The target was a bacterial toxin 28 domain-containing protein from Listeria, possibly just one domain of it.

Target sequence: MKEAKKSTKKVSGAIDDIPKNIEDKLTPAQKKNVKKINNNVNDHLTEGDFSGTKRDLEGNPVPKKGEPGKHWDHLDEMLNTHKSLKSSKRSIENSLKNPNLPKDVRIFLQNELKKANDSLKKIDDLFNEFGGIDKWLKK

Starting binder sequence: EDERQERRESLIRFINRIIRLVREFPKVKSKKELQYLYKTRSQVAAADDDEYDYDDVYDDLYGFLDTYRKKVR

Here is the predicted structure of the unmutated complex.
């Protein structure tokens, strides 16, 4: 039942990303972290976010239109997105340690965890050409 | 710092209370539940970053309790 993937008009909204029958069974922490994963994926991991980050890493940041001498800081935003995804991943991994989760909740959280892992890999791959993301996260 | 240590210790005490509760039902096989609680306690004790969210752990433990009560009736 993945018909929702046909539409590109779905606005980032955490509640629309959780089926109602699953939402009623999630803890507040689980809802919060699923919402964070989907917001990051939808709003902060676009092609422009990746290309802008690459330009920053190359020393060629994107100028702000109409603001001479000022540039977008895509690198800082990407590092924050990575931190947020890692934090949500850790929380959902901890939730999945509970052996008594309803089966449908477990499957749902595993799928959301996969989204986070896939996104983190894309970010890590970008930074691999620039010394690895850990060096940049130290700042 | 002292505030983070207090939060950590309070959460560990809460987890220990839940472990005692689970052990009060010896006829219920709870090995996986105890493993979950022990792993959670270890993670809390080792947490050393500012982004560790103690409230997320409380939320999950309350969810565990709700489910466990139904299991053991």
């Amino acid at each position: 039942m993945k018909e929702a993937k046909k539409s590109t008009k779905k606005v980032s909204g955490a509640i629309d990303d959780i089926p109602k029958n699953i939402e009623d069974k999630l803890t507040p922490a689980q809802k919060k972290n699923v919402k964070k994963i989907n917001n990051n994926v939808n709003d902060h991991l676009t092609e422009g976010d990746f290309s802008g980050t690459k330009r920053d890493l190359e020393g060629n940041p994107v100028p702000k239109k109409g603001e001479p001498g000022k540039h977008w800081d895509h690198l800082d935003e990407m590092l924050n997105t990575h931190k947020s995804l890692k934090s949500s991943k850790r929380s959902i991994e901890n939730s999945l340690k509970n052996p008594n989760l309803p089966k449908d909740v477990r499957i749902f959280l595993q799928n959301e965890l996969k989204k986070a892992n896939d996104s983190l890999k894309k970010i890590d791959d970008l930074f691999n050409e620039f010394g690895g993301i850990d060096k940049w996260l130290k700042k | 710092e002292d505030e983070r240590q207090e939060r950590r210790e309070s959460l560990i005490r809460f987890i220990n209370r839940i472990i005692r509760l689970v052990r009060e039902f010896p006829k219920v096989k709870s090995k996986k539940e105890l493993q979950y609680l022990y792993k959670t306690r270890s993670q809390v004790a080792a947490a050393d970053d500012d982004e560790y969210d103690y409230d997320d752990v409380y939320d999950d433990l309350y969810g565990f309790l709700d489910t466990y009560r139904k299991k053991v009736r």

Every structure here, and every verdict on whether a swap strengthened, weakened or preserved binding, came from computation rather than measurement.

## Step 1: Tyr68

We begin with the binder's Tyr68 to Glu, which was predicted to bind more weakly than the starting design. This third-helix tyrosine had no lasting contact with the target. Glutamate made a hydrogen bond to the target's Asn100, as did the binder's Lys71, but the binder's Glu33 lost its bond to that residue and its Asp60 let go of the target's Thr27. The new bonds may simply have come at the expense of better ones.

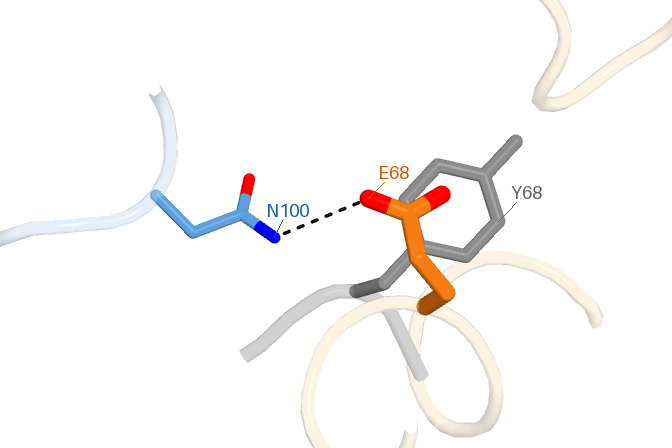
Tyr68 to Glu near the target's Asn100, with the old side chain in gray, the new one in orange and target residues in blue. The close-ups each come from a single predicted structure, whose polar contacts are dashed; only those that persist from model to model count as bonds in the text.

## Step 2: Gln43

With Gln43 to Ile, in the binder's second helix, predicted binding became tighter. Glutamine had hydrogen-bonded to the target's Asn94. Isoleucine instead lay against the target's Lys97, while the binder's Tyr52 took up a bond to Asn94. Lysine has a long hydrocarbon stem beneath its charge, which plausibly suited a nonpolar neighbor. This variant became the parent sequence.

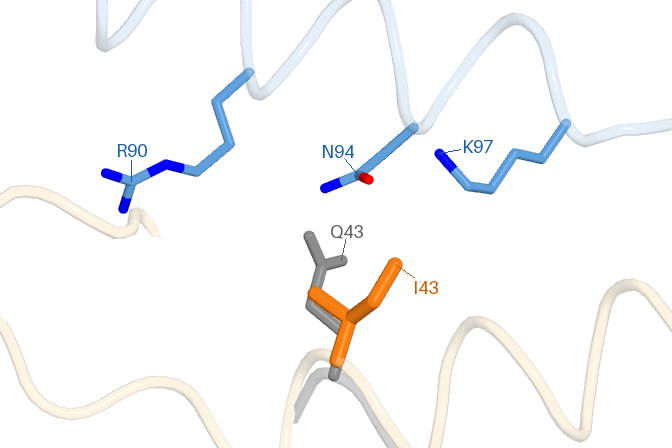
Gln43 to Ile, with the target's Arg90, Asn94 and Lys97.

## Step 3: Asp60

Asp60 to Trp was predicted to bind far more weakly than the parent sequence. From the third helix, the aspartate had hydrogen-bonded to the target's Thr27, Gln30 and Ser95. With tryptophan, no reliable bound arrangement emerged. A bulky ring was probably a poor substitute for a small carboxylate among these polar groups, and the aspartate stayed.

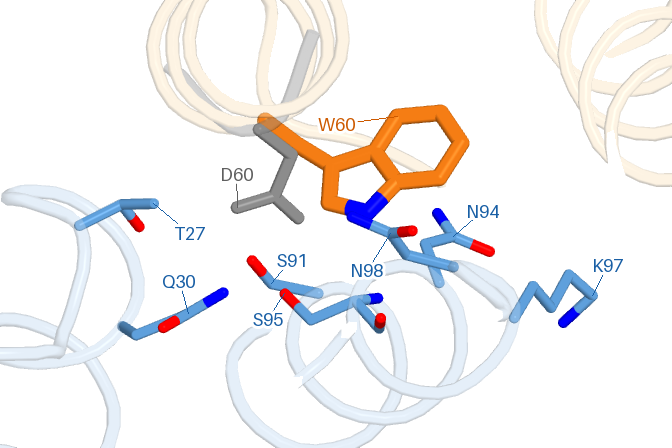
Asp60 to Trp, laid onto the parent's pose, with target residues including Thr27, Gln30 and Ser95.

## Step 4: Tyr36

Trimming Tyr36 to Ala weakened predicted binding. This second-helix ring had rested across the target's Lys97, Asn98 and Pro99, whereas alanine reached only Lys97. The binder's Ile43 also slipped off that lysine, and new contacts elsewhere did not compensate. The ring's broad surface seems to have mattered, so tyrosine was retained.

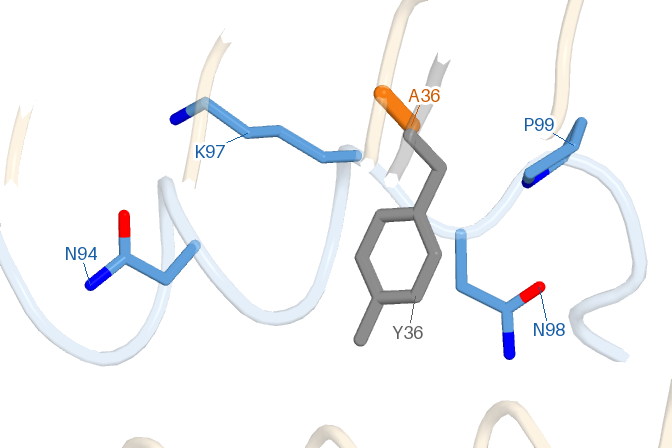
Tyr36 to Ala beside the target's Lys97, Asn98 and Pro99.

## Step 5: Asp56

Next came Asp56 to Asn, and the binder was predicted to bind much more weakly. This third-helix aspartate had touched the target's Ala29, formed a salt bridge with its Lys32, and hydrogen-bonded to its Asn33 and Ser91. Asparagine is nearly the same size but neutral, and it left no dependable model of the complex. That suggested a need for the carboxylate, and the swap was dropped.

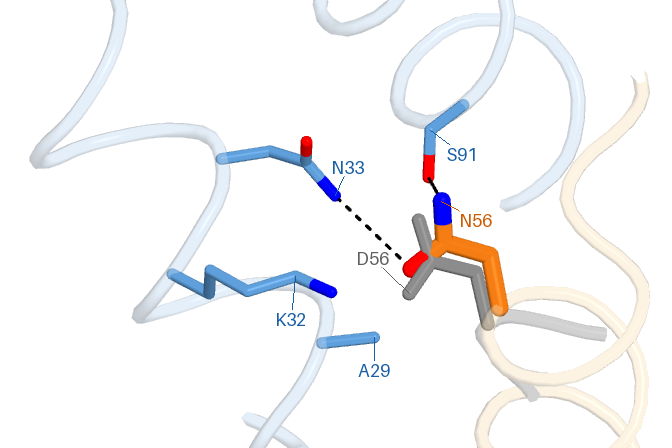
Asp56 to Asn among the target's Ala29, Lys32, Asn33 and Ser91.

## Step 6: Tyr36, Asp49 and Tyr52

Together, Tyr36 to Phe, Asp49 to Glu and Tyr52 to Arg gave much weaker predicted binding. Phenylalanine preserved the ring's contacts with the target's Lys97, Asn98 and Pro99. In the binder's loop, however, Glu49 lost the aspartate's salt bridge to the target's Arg90. Tyr52 had leaned on that arginine and bonded to the target's Asn94, which Arg52 only grazed. The binder's Asp60 also lost bonds to the target's Thr27 and Gln30. Blame could not be assigned to one swap, and none was kept.

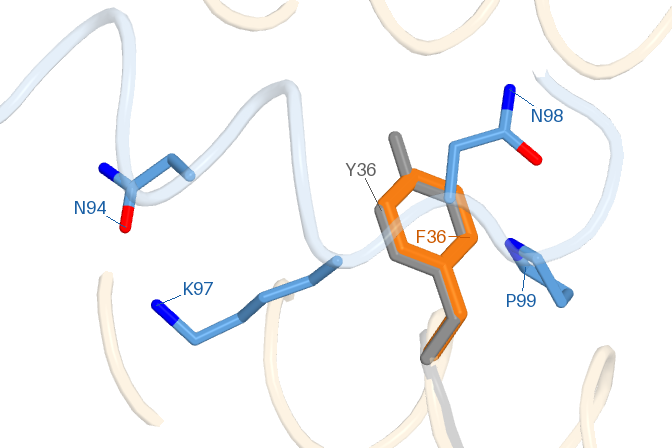
Tyr36 to Phe, with the target's Asn94, Lys97, Asn98 and Pro99.

## Step 7: Asp60

For Asp60 to Leu, the prediction was a large drop in binding strength. Leucine fitted against the target's Gln30, Asn94 and Ser95, but its side chain could make none of the aspartate's hydrogen bonds. Considered alongside tryptophan, this suggested that the site needed a polar partner, and that filling the space was not enough. The parent sequence stood.

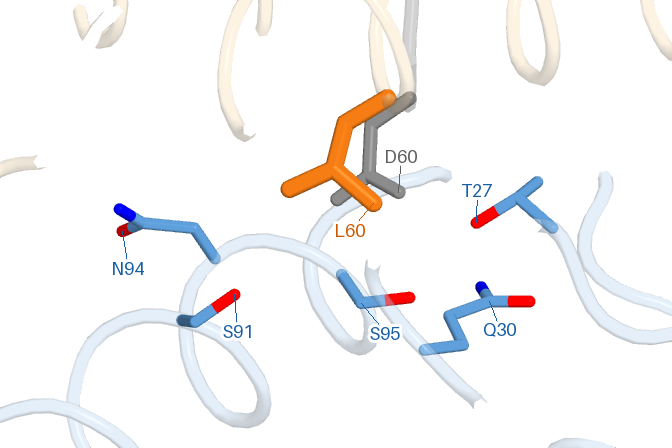
Asp60 to Leu, with the target's Thr27, Gln30, Ser91, Asn94 and Ser95.

## Step 8: Phe64

The binder carrying Phe64 to Ile was predicted to bind far more weakly. Phenylalanine, in the third helix, had lain against the target's Asn98, and with isoleucine the complex could not be modelled with confidence. So modest a contact hardly explained the loss. The ring may also have supported the binder's own fold, and it was kept.

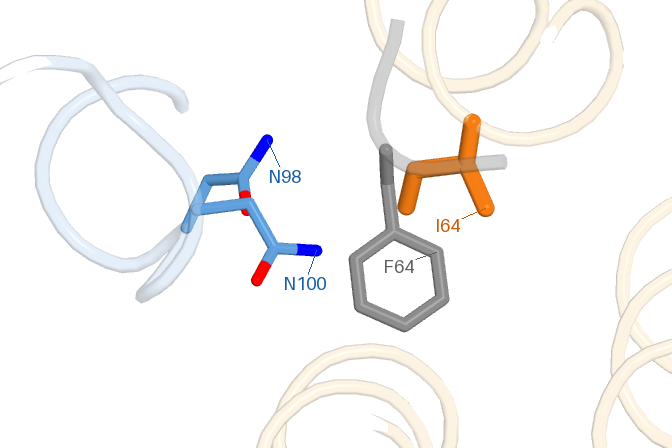
Phe64 to Ile near the target's Asn98 and Asn100.

## Step 9: Lys32, Glu33 and Tyr52

This step combined the binder's Lys32 to Arg, Glu33 to Asp and Tyr52 to Asn, and predicted binding weakened. In the second helix, Arg32 still met the target's Pro99, while the shorter Asp33 kept the bond to the target's Asn100 but no longer reached the proline. In the loop, Asn52 reproduced the tyrosine's contacts with the target's Arg90 and Asn94. So little changed that the cause remained unclear, and all were set aside.

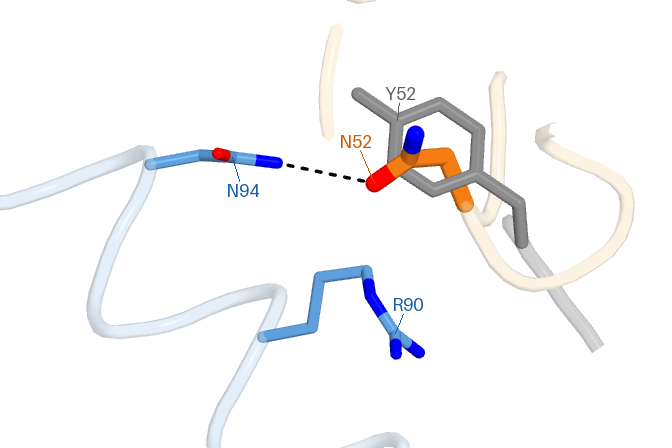
Tyr52 to Asn, with the target's Arg90 and Asn94.

## Step 10: Asp56

Much weaker binding was predicted for Asp56 to Thr, and no trustworthy bound structure was found. Threonine can form hydrogen bonds, but it is branched and has no charge to offer the target's Lys32. As with asparagine, polarity alone apparently could not replace the aspartate, which remained in place.

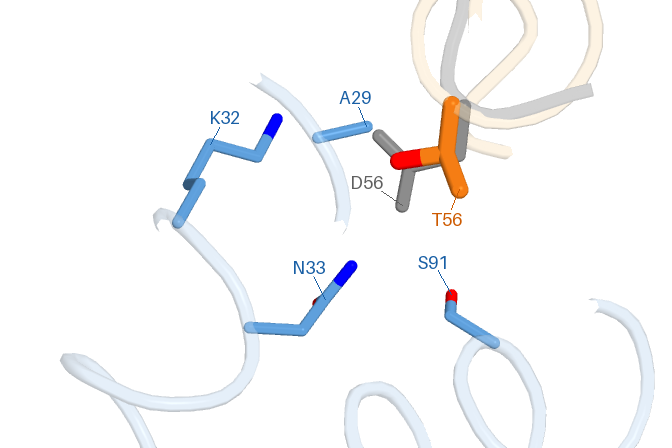
Asp56 to Thr amid the target's Ala29, Lys32, Asn33 and Ser91.

## Step 11: Thr40

Thr40 to Ile was predicted to bind more tightly than the parent sequence. The threonine, on the second helix between Tyr36 and Ile43, had made no persistent contact with the target. Isoleucine settled against the target's Asn94, probably extending the nonpolar face of that helix. The binder's Asp56 also nestled against the target's Ser91, although its Glu33 drew away from the target's Pro99. This became the new parent sequence.

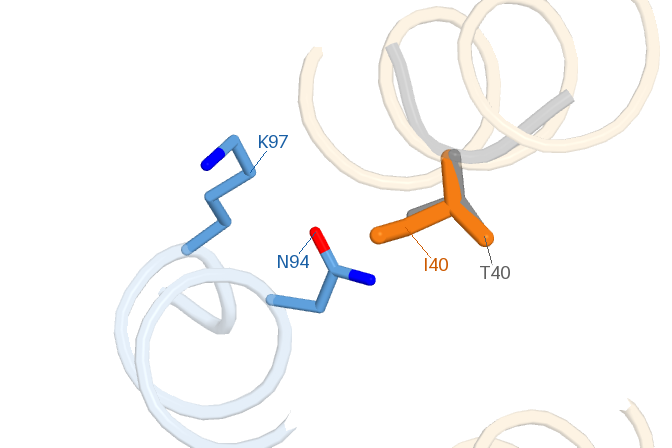
Thr40 to Ile beside the target's Asn94 and Lys97.

## Step 12: Tyr36, Asp56 and Thr67

Making Tyr36 to Leu, Asp56 to Ser and Thr67 to His at once sharply weakened predicted binding. The binder gave up its ring over the target's Pro99, its carboxylate by the target's Lys32 and its third-helix threonine against the target's Asn100, and no convincing complex resulted. Earlier steps made the loss of Asp56 a likely contributor, but the effects could not be separated. None was carried forward.

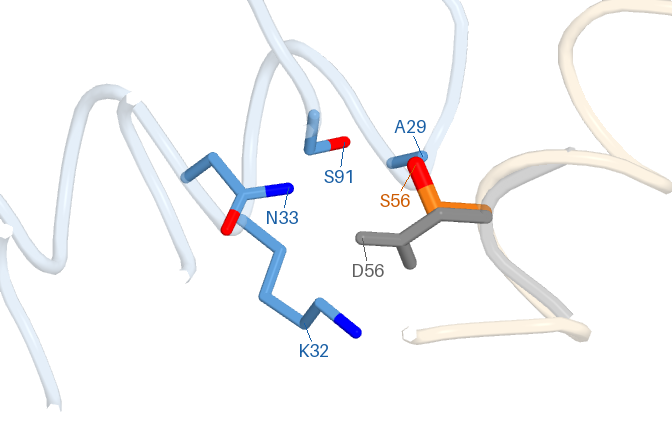
Asp56 to Ser, laid onto the parent's pose, with the target's Ala29, Lys32, Asn33 and Ser91.

## Step 13: Lys32

Changing the binder's Lys32 to Ala left predicted binding about the same. Alanine touched the target's Pro99 as lysine had, suggesting that the contact needed only the base of the side chain and not its charged tip. The parent sequence kept its lysine.

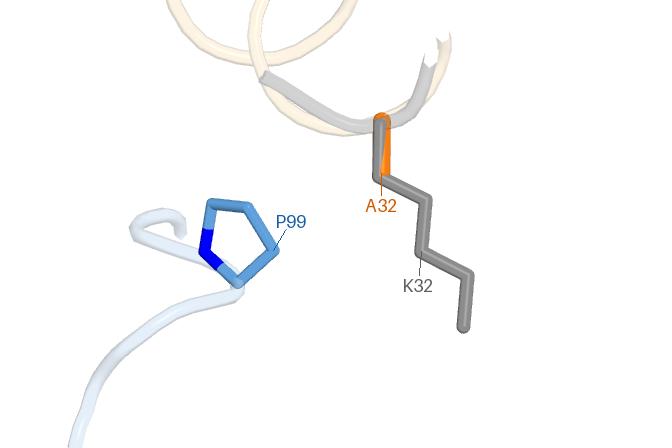
The binder's Lys32 to Ala, next to the target's Pro99.

## Step 14: Asp59

After Asp59 to Val, the binder was expected to bind more weakly. Both residues sat against the target's Pro28 and Ala29 from the third helix, but only aspartate hydrogen-bonded to the backbone of Ala29. Backbone amides at the start of a helix often welcome a carboxylate, so losing that bond was a plausible cause. Valine was not adopted.

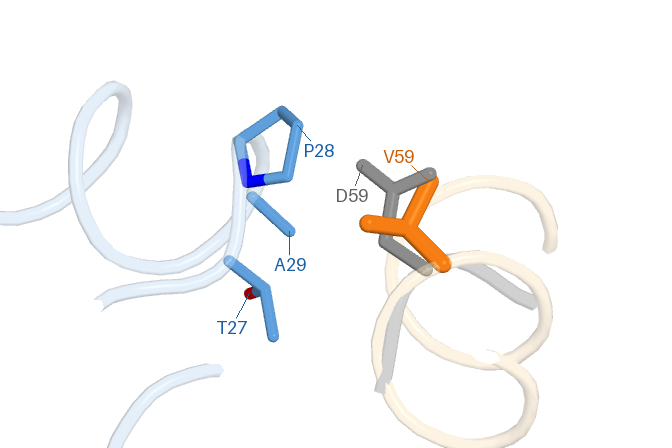
Asp59 to Val, with the target's Thr27, Pro28 and Ala29.

## Step 15: Asp56

Asp56 to Glu was predicted to bind far more weakly. Glutamate retained the salt bridge to the target's Lys32 and the hydrogen bonds to its Asn33 and Ser91. Elsewhere, though, the binder's Asp49, Tyr52 and Asp60 lost their links to the target's Arg90, Asn94 and Thr27, respectively. The extra carbon may have nudged the binder out of register. This position seemed to need aspartate's length as well as its charge, and the parent sequence stood.

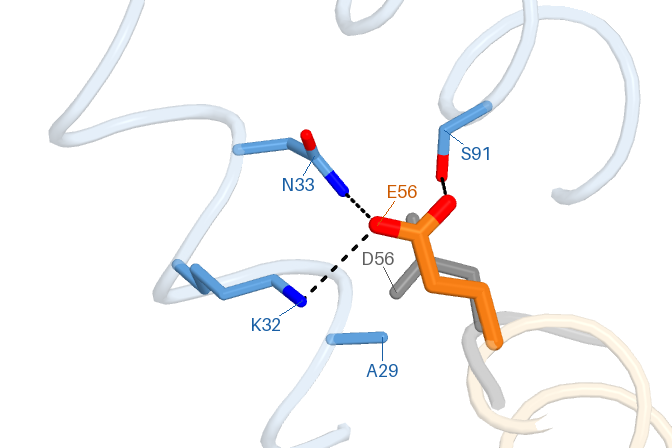
Asp56 to Glu, facing the target's Ala29, Lys32, Asn33 and Ser91.

## Step 16: Asp56, Asp59 and Phe64

Asp56 to Glu, Asp59 to Glu and Phe64 to Trp, all in the third helix, made predicted binding much weaker. Both glutamates kept the aspartates' polar contacts, and tryptophan lay on the target's Asn98, which phenylalanine by then only brushed. The binder's Asp60 again lost the target's Thr27. Since Glu56 alone had caused a large drop, little could be concluded about the other swaps, and the set was discarded.

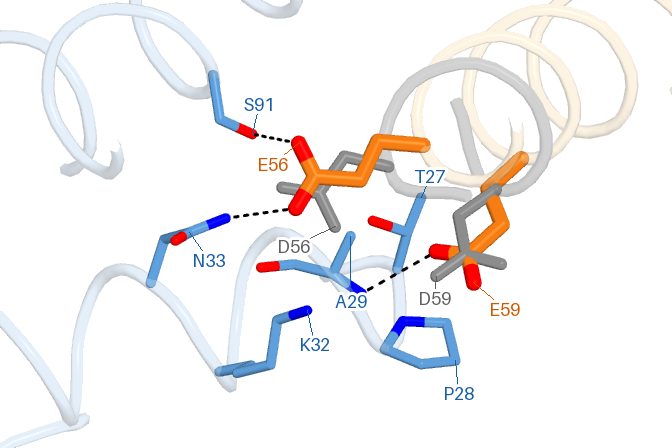
Asp56 to Glu and Asp59 to Glu, with target residues including Pro28, Ala29, Lys32 and Asn33.

## Step 17: Lys32, Tyr52 and Lys71

A binder combining Lys32 to Ala, Tyr52 to Val and Lys71 to Gln was predicted to bind more tightly. Ala32 stayed against the target's Pro99. Val52 gave up the tyrosine's bond to the target's Asn94, and Gln71, near the binder's end, skimmed the target's Asn100 where lysine had made no regular contact. The binder's Asp49 also lost its salt bridge to the target's Arg90.

These contacts did not explain the gain. Shedding positive charge might have helped against a lysine-rich target, but Ala32 alone had made little difference, and no single swap could be credited. All three entered the parent sequence.

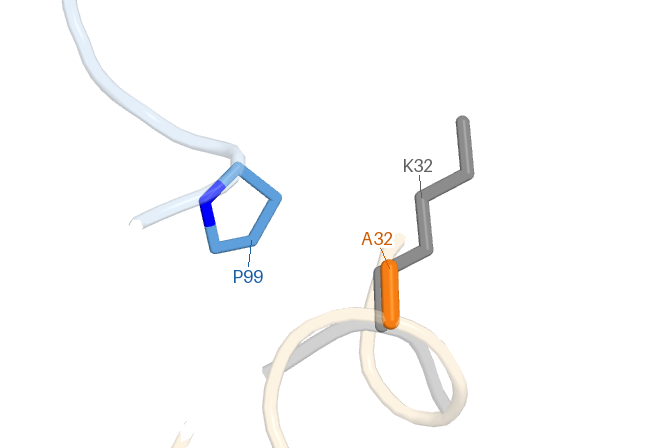
The binder's Lys32 to Ala, shown against the target's Pro99.

## Step 18: Val28

Predicted binding was essentially unchanged by Val28 to Pro. Neither residue made a sustained contact with the target from this binder loop, which apparently tolerated the more rigid proline. Valine stayed.

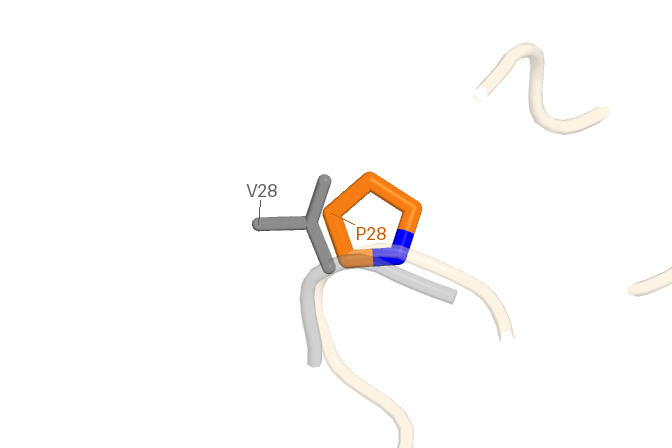
Val28 to Pro, with no target residue close enough to be drawn.

## What the predictions favor

The best design came from step 17 and was predicted to bind far more tightly than the start, with a confidently modelled interface. It carried Lys32 to Ala, Thr40 to Ile, Gln43 to Ile, Tyr52 to Val and Lys71 to Gln.

Final binder sequence: EDERQERRESLIRFINRIIRLVREFPKVKSKAELQYLYKIRSIVAAADDDEVDYDDVYDDLYGFLDTYRKQVR

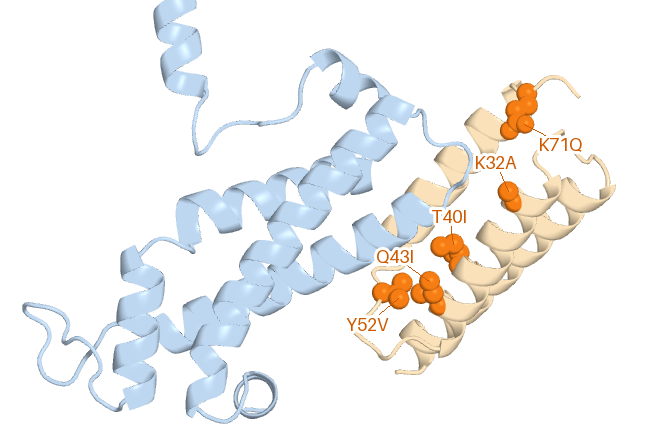
The whole final complex, with the target in pale blue, the binder in pale orange and side chains that differ from the start as orange spheres.

The predictions favored short acidic side chains on the binder's third helix. Asp56 paired with the target's Lys32, Asn33 and Ser91, Asp60 with its Thr27, Gln30 and Ser95, and Asp59 with the backbone of its Ala29. The binder's loop added a salt bridge from Asp53 to the target's Lys32 and backbone bonds to its Arg90, while the salt bridge from the binder's Asp49 proved dispensable.

On the second helix, they favored broad or nonpolar side chains: Tyr36 across the target's Lys97, Asn98 and Pro99, Ile40 against its Asn94, and Ile43 along its Lys97. Alanine sufficed at binder position 32.

They argued against neutralizing or lengthening the binder's Asp56, putting hydrophobic residues at its positions 59 or 60, stripping the ring from Tyr36, trading Phe64 for isoleucine, or placing glutamate at 68. Above all, they favored adding nonpolar contact along the second helix while leaving the third helix's aspartates intact.